Mutating an antibody against a bacterial transcription regulator

The target is a bacterial transcription regulator with a helix-turn-helix (HTH) domain: MQSFNLNQTITAWSSIAENVFVPHTEEEYERLVEILDCLIDQVGEDETHPLASLMEVIGLLIENYETEHIPELEAMPSASR

The starting antibody Fv, with its heavy (HC) and light (LC) chains each numbered sequentially: VH: QVQLQESGPGLVKPSETLSLTCTVSGFFRKYYLFHWVRQAPGKGLEWLGVINLEGNTYYNTPFTSRLTISVDTSKNQFSLKLSSVTAADTAVYYCARSLYLSIRHWGQGTLVTVSS VL: EIVLTQSPDFQSVTPKEKVTITCRASQSISSHLHWYQQKPDQSPKLLIKHASTLASGIPSRFSGSGSGTDFTLTINSLEAEDAATYYCQQYLSMPWTFGQGTKLEIK

Predicted starting complex, target first:
Amino acid sequence: MQSFNLNQTITAWSSIAENVFVPHTEEEYERLVEILDCLIDQVGEDETHPLASLMEVIGLLIENYETEHIPELEAMPSASR
Amino acid sequence: QVQLQESGPGLVKPSETLSLTCTVSGFFRKYYLFHWVRQAPGKGLEWLGVINLEGNTYYNTPFTSRLTISVDTSKNQFSLKLSSVTAADTAVYYCARSLYLSIRHWGQGTLVTVSS
Amino acid sequence: EIVLTQSPDFQSVTPKEKVTITCRASQSISSHLHWYQQKPDQSPKLLIKHASTLASGIPSRFSGSGSGTDFTLTINSLEAEDAATYYCQQYLSMPWTFGQGTKLEIK
């Protein structure tokens, strides 16, 4: 694993942040769900796919929003909990 | 791209158990849920229940005593068993997959007729 | 259980007309409502998500609106291929429920 490079991370962040963000609105949440839908078509079941880690990050962001903002989902069976 | 296909007997006798299997050509991932929905001839859609990858279920209230949904991830299948059927259970049965809160993929449906 | 009541049950319309279908929930569901289209002898298809967002590949003549208990599906300039039964579905809480359906026939 490479060491953390703050300057390089700052430079790259703006292009990443358009698609990887903490959602605060239902519109932002729905965008992440659409992004995940696209990633699933690319990654499939291949855990070695370059985008597999991104798909897991997007999934976690979606699940966190649901837990905080859609409490009715806690009555549903959840694959993530 | 993902395809869901229902299979099972098209004719079931009253009081017996209706048994269906859905074969999924796509992936069983943690953010998918797998549903059964039915539609009696000329009638509307009726949600029966849901299962996740780990086998946790939620059944619609009228079916809690008769319905069992199960999953076999090694075969890419989930299934439905409905016991003690009557003519009222005659319907087209759909399997479906949701991404979290929205059903995006449906099977073609299979007609099951409950008749003597 | 959250009951969804659609209106009308049936409507016969001429192509190019504007069509409005309503769905009323028995309690507030915020915007947790989807619309599905089911053409004859086909599986349902997701049409509108979250009250107002078009699903992928759905023509812009379809639109959805509403929040709380009253929701509307609008089809601007109806086409012959839009002959189908339309269902609303709530996803606020389990069990998920569908409206009874609205059948559109094209003259």

All structures and binding outcomes here are predictions, with no measurements behind them.

Trial 1. LC H32Y: keep or toss, as far as binding goes?

Result: Either, since predicted binding is about the same. In CDR-L1, His32 only grazes target Glu26 and Ile70, while the longer tyrosine hydrogen-bonds to the first and packs against the second. HC Lys30 meanwhile loses target Ala79, which may offset the gain. The starting design stays.

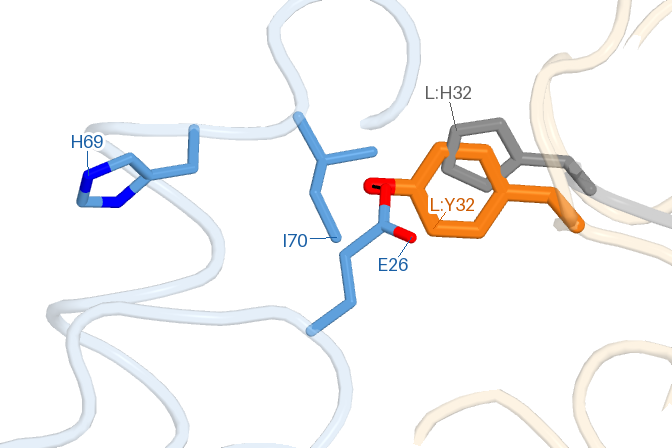
LC H32Y, with the old side chain in gray, the new one in orange, and target Glu26, His69 and Ile70 in blue. Only one of the repeated predictions is pictured each time, with dashes for its possible hydrogen bonds; the text goes by what most predictions agree on, which may be fewer bonds.

Trial 2. True or false: with HC Y58N and HC L101V, the antibody binds less well than the best design so far.

Result: False; it is predicted to bind about as well. CDR-H2 position 58 skims the target with either residue. In CDR-H3, the shorter Val101 keeps target Leu73 but loses Met76. HC Val50 switches from target Pro77 to that methionine, perhaps compensating. Neither mutation is kept.

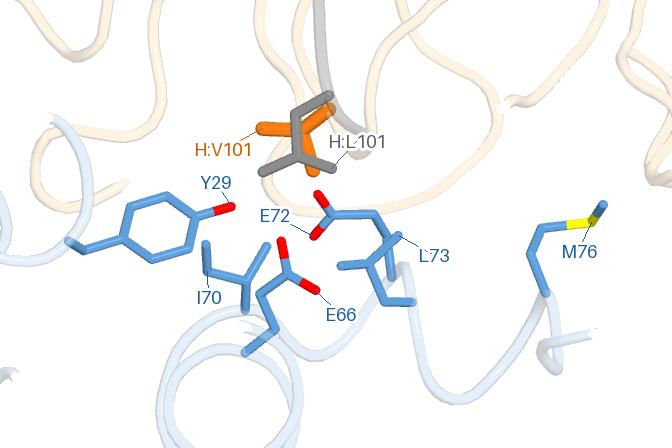
HC L101V with target Tyr29, Glu66, Ile70, Glu72, Leu73 and Met76.

Trial 3. Do HC K30Y and HC N52R together favor or disfavor binding?

Result: Neither, by prediction. The pose shifts, and CDR-H1 position 30 trades target Ala79 for packing against Gly59 and hydrogen bonds to the target backbone at Glu56 and Leu60. In CDR-H2, position 52 leaves target Pro77 and Ser78 for a salt bridge to Glu63 and contact with Met76. The exchanges seem to cancel, and the starting design remains.

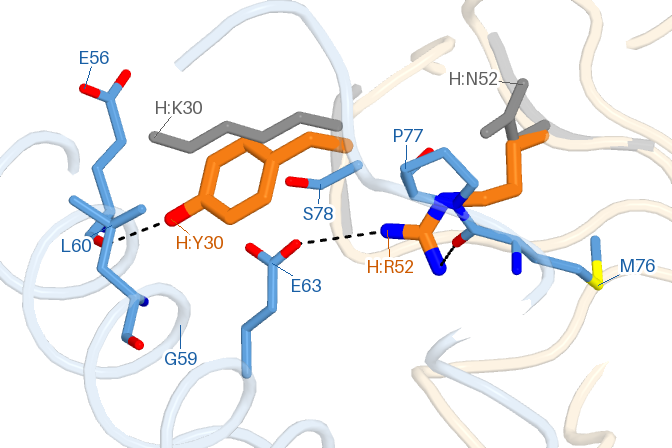
HC K30Y and N52R, with the old binder laid onto the new pose, near target Glu56, Gly59, Glu63 and Met76.

Trial 4. Is binding worse or better with LC S93I?

Result: Neither; predicted binding hardly moves. Ser93 in CDR-L3 rests against target Glu72, whereas the hydrophobic isoleucine finds no steady partner. That contact appears dispensable here, and the mutation is set aside.

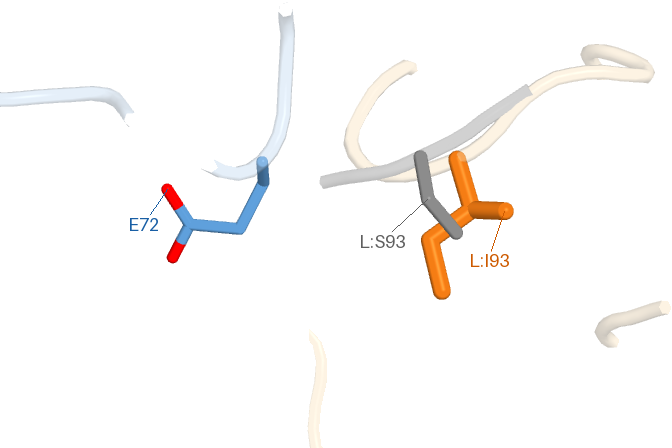
LC S93I with target Glu72.

Trial 5. Would HC L33G with LC L92N be a gain or a loss for binding?

Result: A predicted gain. Glycine removes the CDR-H1 side chain that lay against target Met76. In CDR-L3, Leu92 just brushes target Glu72, and the polar Asn92 also brushes Ile70 and Leu73. LC His32 now packs against target Ile70. Less bulk may let the loops settle differently, but neither mutation can be credited alone. Both are carried forward.

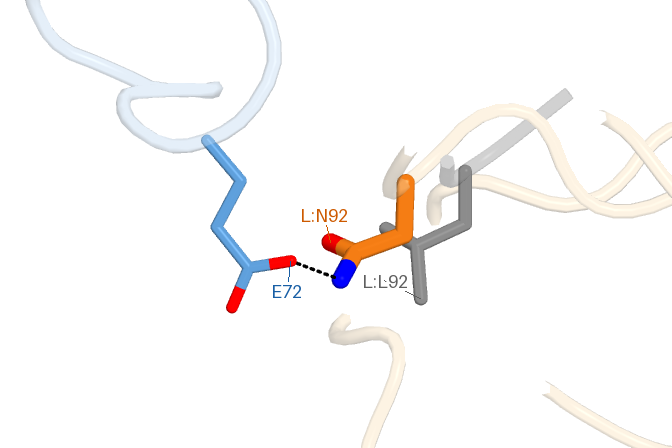
LC L92N with target Glu72.

Trial 6. Should HC Y32M be avoided?

Result: Yes, predicted binding drops sharply. Tyr32 in CDR-H1 sits against target Ile40, and with methionine the antibody cannot be placed reliably on the target. A flexible side chain may be a poor substitute for the rigid ring and its hydroxyl. Tyrosine stays.

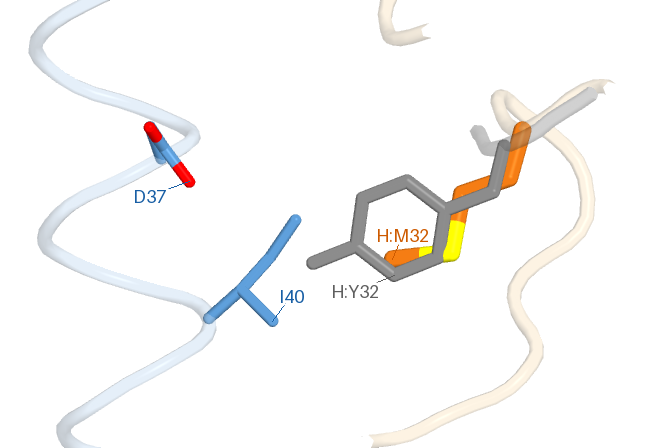
HC Y32M, laid onto the earlier design's pose, with target Asp37 and Ile40.

Trial 7. HC L99I with HC R104E: keep or toss?

Result: Keep; predicted binding improves. In CDR-H3, Ile99 packs against target Val33 and Asp37 just as leucine did. Replacing Arg104 removes salt bridges to target Glu30 and Glu34 and puts a negative charge near target Glu30 and Asp37. LC Lys49 also loses its bridge to target Glu34. These changes look unfavorable, so the contacts do not explain the gain. Both mutations join the best design so far.

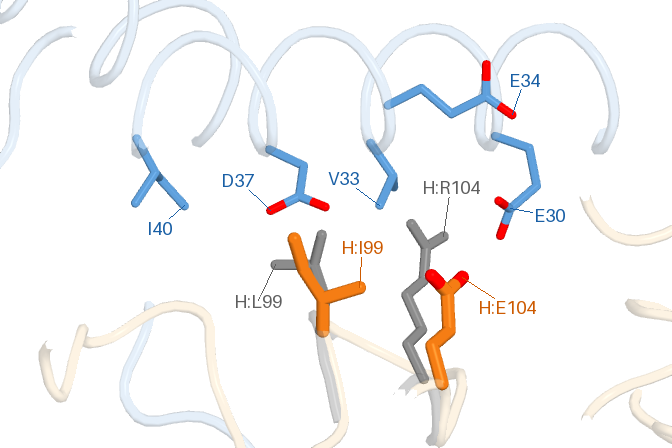
HC L99I and R104E with target Glu30, Val33, Glu34, Asp37 and Ile40.

Trial 8. True or false: with HC Y100R, the antibody no longer binds as well as the best design so far.

Result: False; it is predicted to bind far better. Tyr100 in CDR-H3 lies against the target helices and hydrogen-bonds to target Glu63. Arginine gives up that bond but retains packing with target Val33, Ile62 and Glu66. It adds a salt bridge to target Glu66 and hydrogen bonds to the backbone of target Ser78 and Ala79. Its long stem and charged tip probably suit a site where hydrophobic residues meet an acid and exposed backbone. Elsewhere, HC Tyr32 gains a hydrogen bond to target Asp37. The mutation is carried forward.

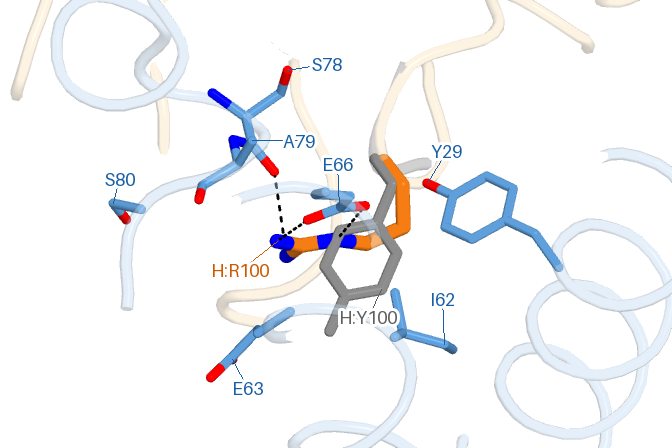
HC Y100R with target Ile62, Glu63, Glu66, Ser78 and Ala79.

Trial 9. Does pairing HC R29S with HC E104R favor or disfavor binding?

Result: It is predicted to disfavor binding. In CDR-H1, Ser29 still touches target Ile40 but lacks arginine's hydrogen bond to the target Gly44 backbone. HC Arg104 regains salt bridges to target Glu30 and Glu34, yet HC Arg100 loses part of its hold on target Ser78 and Ala79. Those losses may outweigh the bridges, and the pair is dropped.

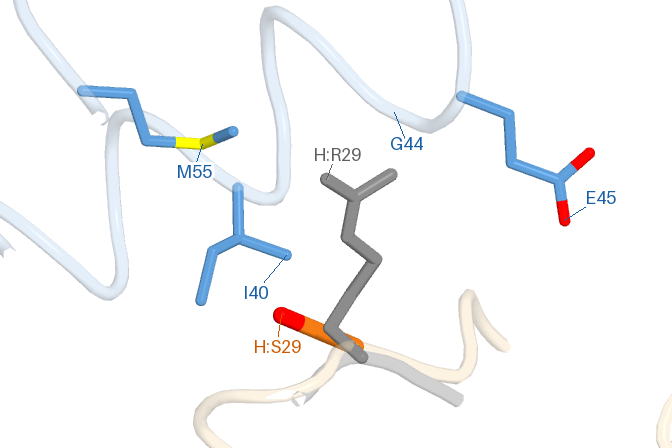
HC R29S with target Ile40, Gly44, Glu45 and Met55.

Trial 10. Is binding worse or better with HC R29S and HC I99L?

Result: Neither; the prediction is essentially unchanged. HC Ser29 again lacks the bond to target Gly44, and HC Leu99 keeps target Val33 and Asp37 but loses Leu36. Since serine is tolerated here, E104R is the likelier cause of the previous loss. Neither mutation is adopted.

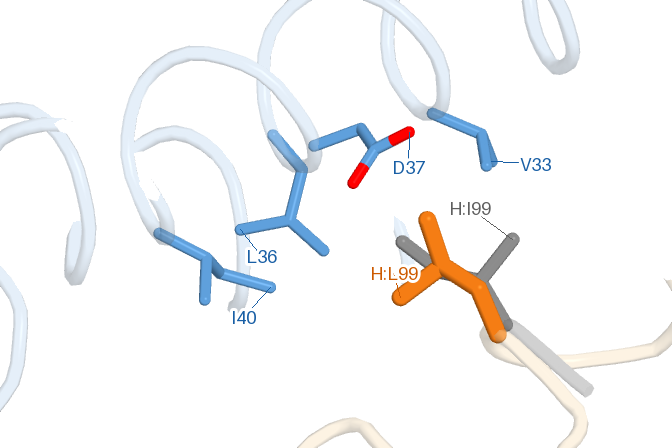
HC I99L with target Val33, Leu36, Asp37 and Ile40.

Trial 11. Would HC E104R alone be a gain or a loss?

Result: A large predicted loss. Arginine replaces an apparent charge repulsion with a salt bridge to target Asp37. However, HC Tyr32 loses its hydrogen bond to that aspartate, and HC Arg29 moves from target Ile40 to Met55. Arginine may disturb neighboring contacts, though different ones than in trial 9, so the cause is uncertain. Glutamate stays.

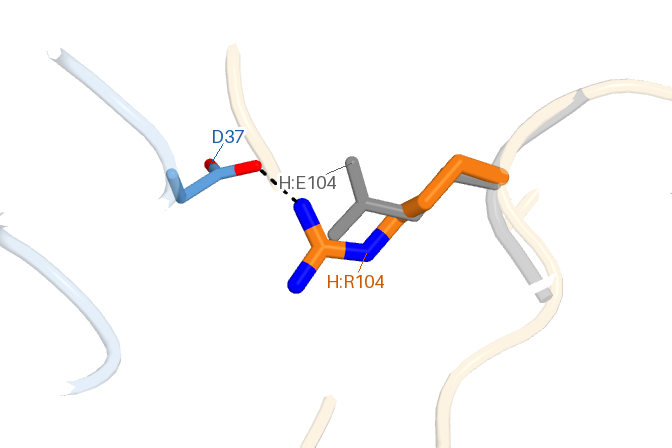
HC E104R, with the old binder laid onto the new pose, beside target Asp37.

Trial 12. Should LC H32S be avoided?

Result: Yes, computed binding falls steeply. LC His32 now hydrogen-bonds to the backbone of target His69 and packs against Ile70. Serine loses the bond and scarcely reaches the isoleucine. Together with the earlier tolerance of tyrosine, this suggests a need for a ring's size and reach. Histidine stays.

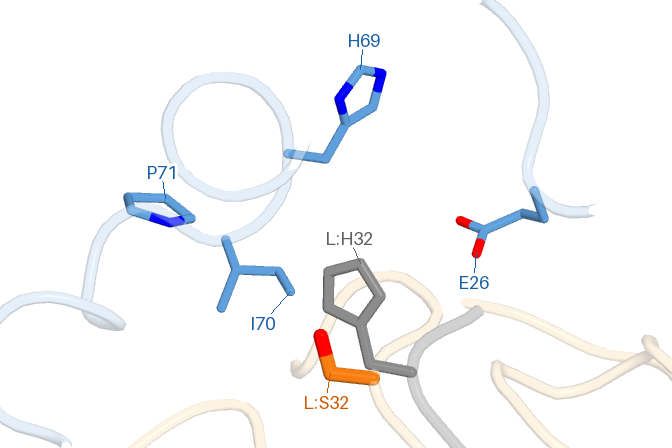
LC H32S with target Glu26, His69, Ile70 and Pro71.

Trial 13. HC R100Y with LC Y91W: keep or toss?

Result: Toss; predicted binding is far worse. HC Tyr100 recovers its hydrogen bond to target Glu63 but forfeits the Glu66 salt bridge and the bonds to target Ser78 and Ala79. In CDR-L3, Trp91 meets target Ile70 as tyrosine did. Trial 8 points to the missing arginine as the main cause, though tryptophan's effect is not isolated.

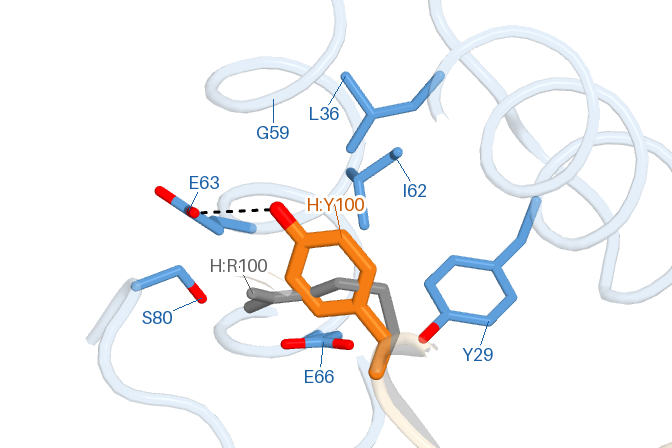
HC R100Y with target Leu36, Ile62, Glu63, Glu66 and Ser80.

Trial 14. True or false: with HC I99L alone, the antibody binds less well than the best design so far.

Result: False; it is expected to bind about equally well. Leucine keeps target Val33 and Asp37 and loses Leu36, while HC Tyr32 and Arg97 lose their polar links to target Asp37. The lack of a clear penalty suggests that R104E drove the gain in trial 7. Isoleucine stays.

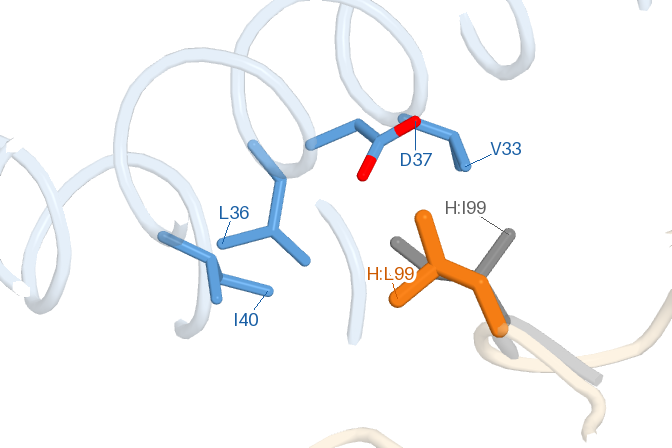
HC I99L beside target Val33, Leu36, Asp37 and Ile40.

Trial 15. Do LC Y91A and LC W96Y together favor or disfavor binding?

Result: They strongly disfavor it in the prediction. In CDR-L3, Tyr91 lies against target Ile70 and Trp96 grazes target Met76, while the variant yields no dependable pose. Shrinking both may remove packing or support for the loop, but their effects cannot be separated. Both are dropped.

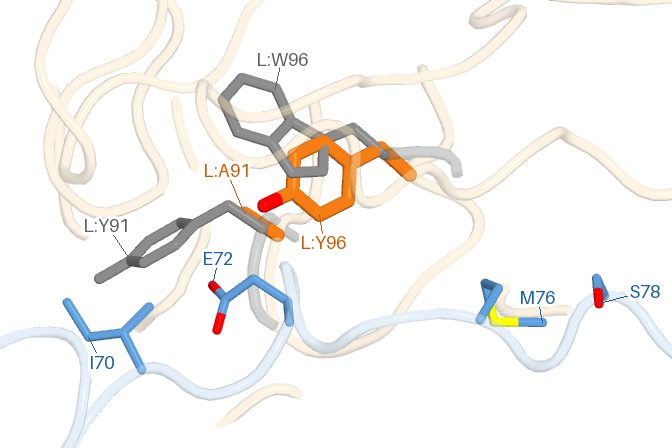
LC Y91A and W96Y with target Ile70, Glu72, Met76 and Ser78.

The overall best is the design from trial 8, carrying HC L33G, L99I, Y100R and R104E with LC L92N. Its interface is modelled confidently, and it is predicted to bind far better than the start.

Its sequence: VH: QVQLQESGPGLVKPSETLSLTCTVSGFFRKYYGFHWVRQAPGKGLEWLGVINLEGNTYYNTPFTSRLTISVDTSKNQFSLKLSSVTAADTAVYYCARSIRLSIEHWGQGTLVTVSS VL: EIVLTQSPDFQSVTPKEKVTITCRASQSISSHLHWYQQKPDQSPKLLIKHASTLASGIPSRFSGSGSGTDFTLTINSLEAEDAATYYCQQYNSMPWTFGQGTKLEIK

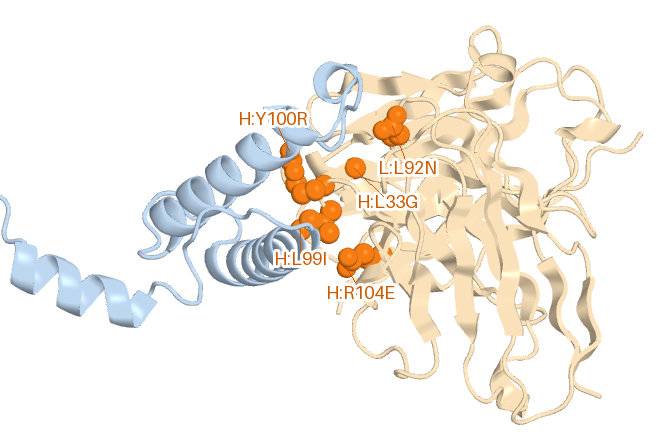
The final complex, with the target in pale blue, the binder in pale orange and side chains that differ from the start as orange spheres.

Against this target, the predictions most clearly favor arginine at HC 100, linking target Val33, Ile62 and Glu66 to the loop backbone at Ser78 and Ala79. They also favor rings against the target's isoleucines: HC Tyr32 on Ile40, and LC His32 and probably LC Tyr91 on Ile70. HC 99 accepts either isoleucine or leucine beside target Val33, and HC Gly33 and LC Asn92 are favored as a pair.

The predictions argue against methionine at HC 32, serine at LC 32 and shrinking LC 91 and 96 together. At HC 104 they prefer glutamate to arginine despite the target's nearby acids, so an added salt bridge is best judged alongside what happens to the rest of the interface.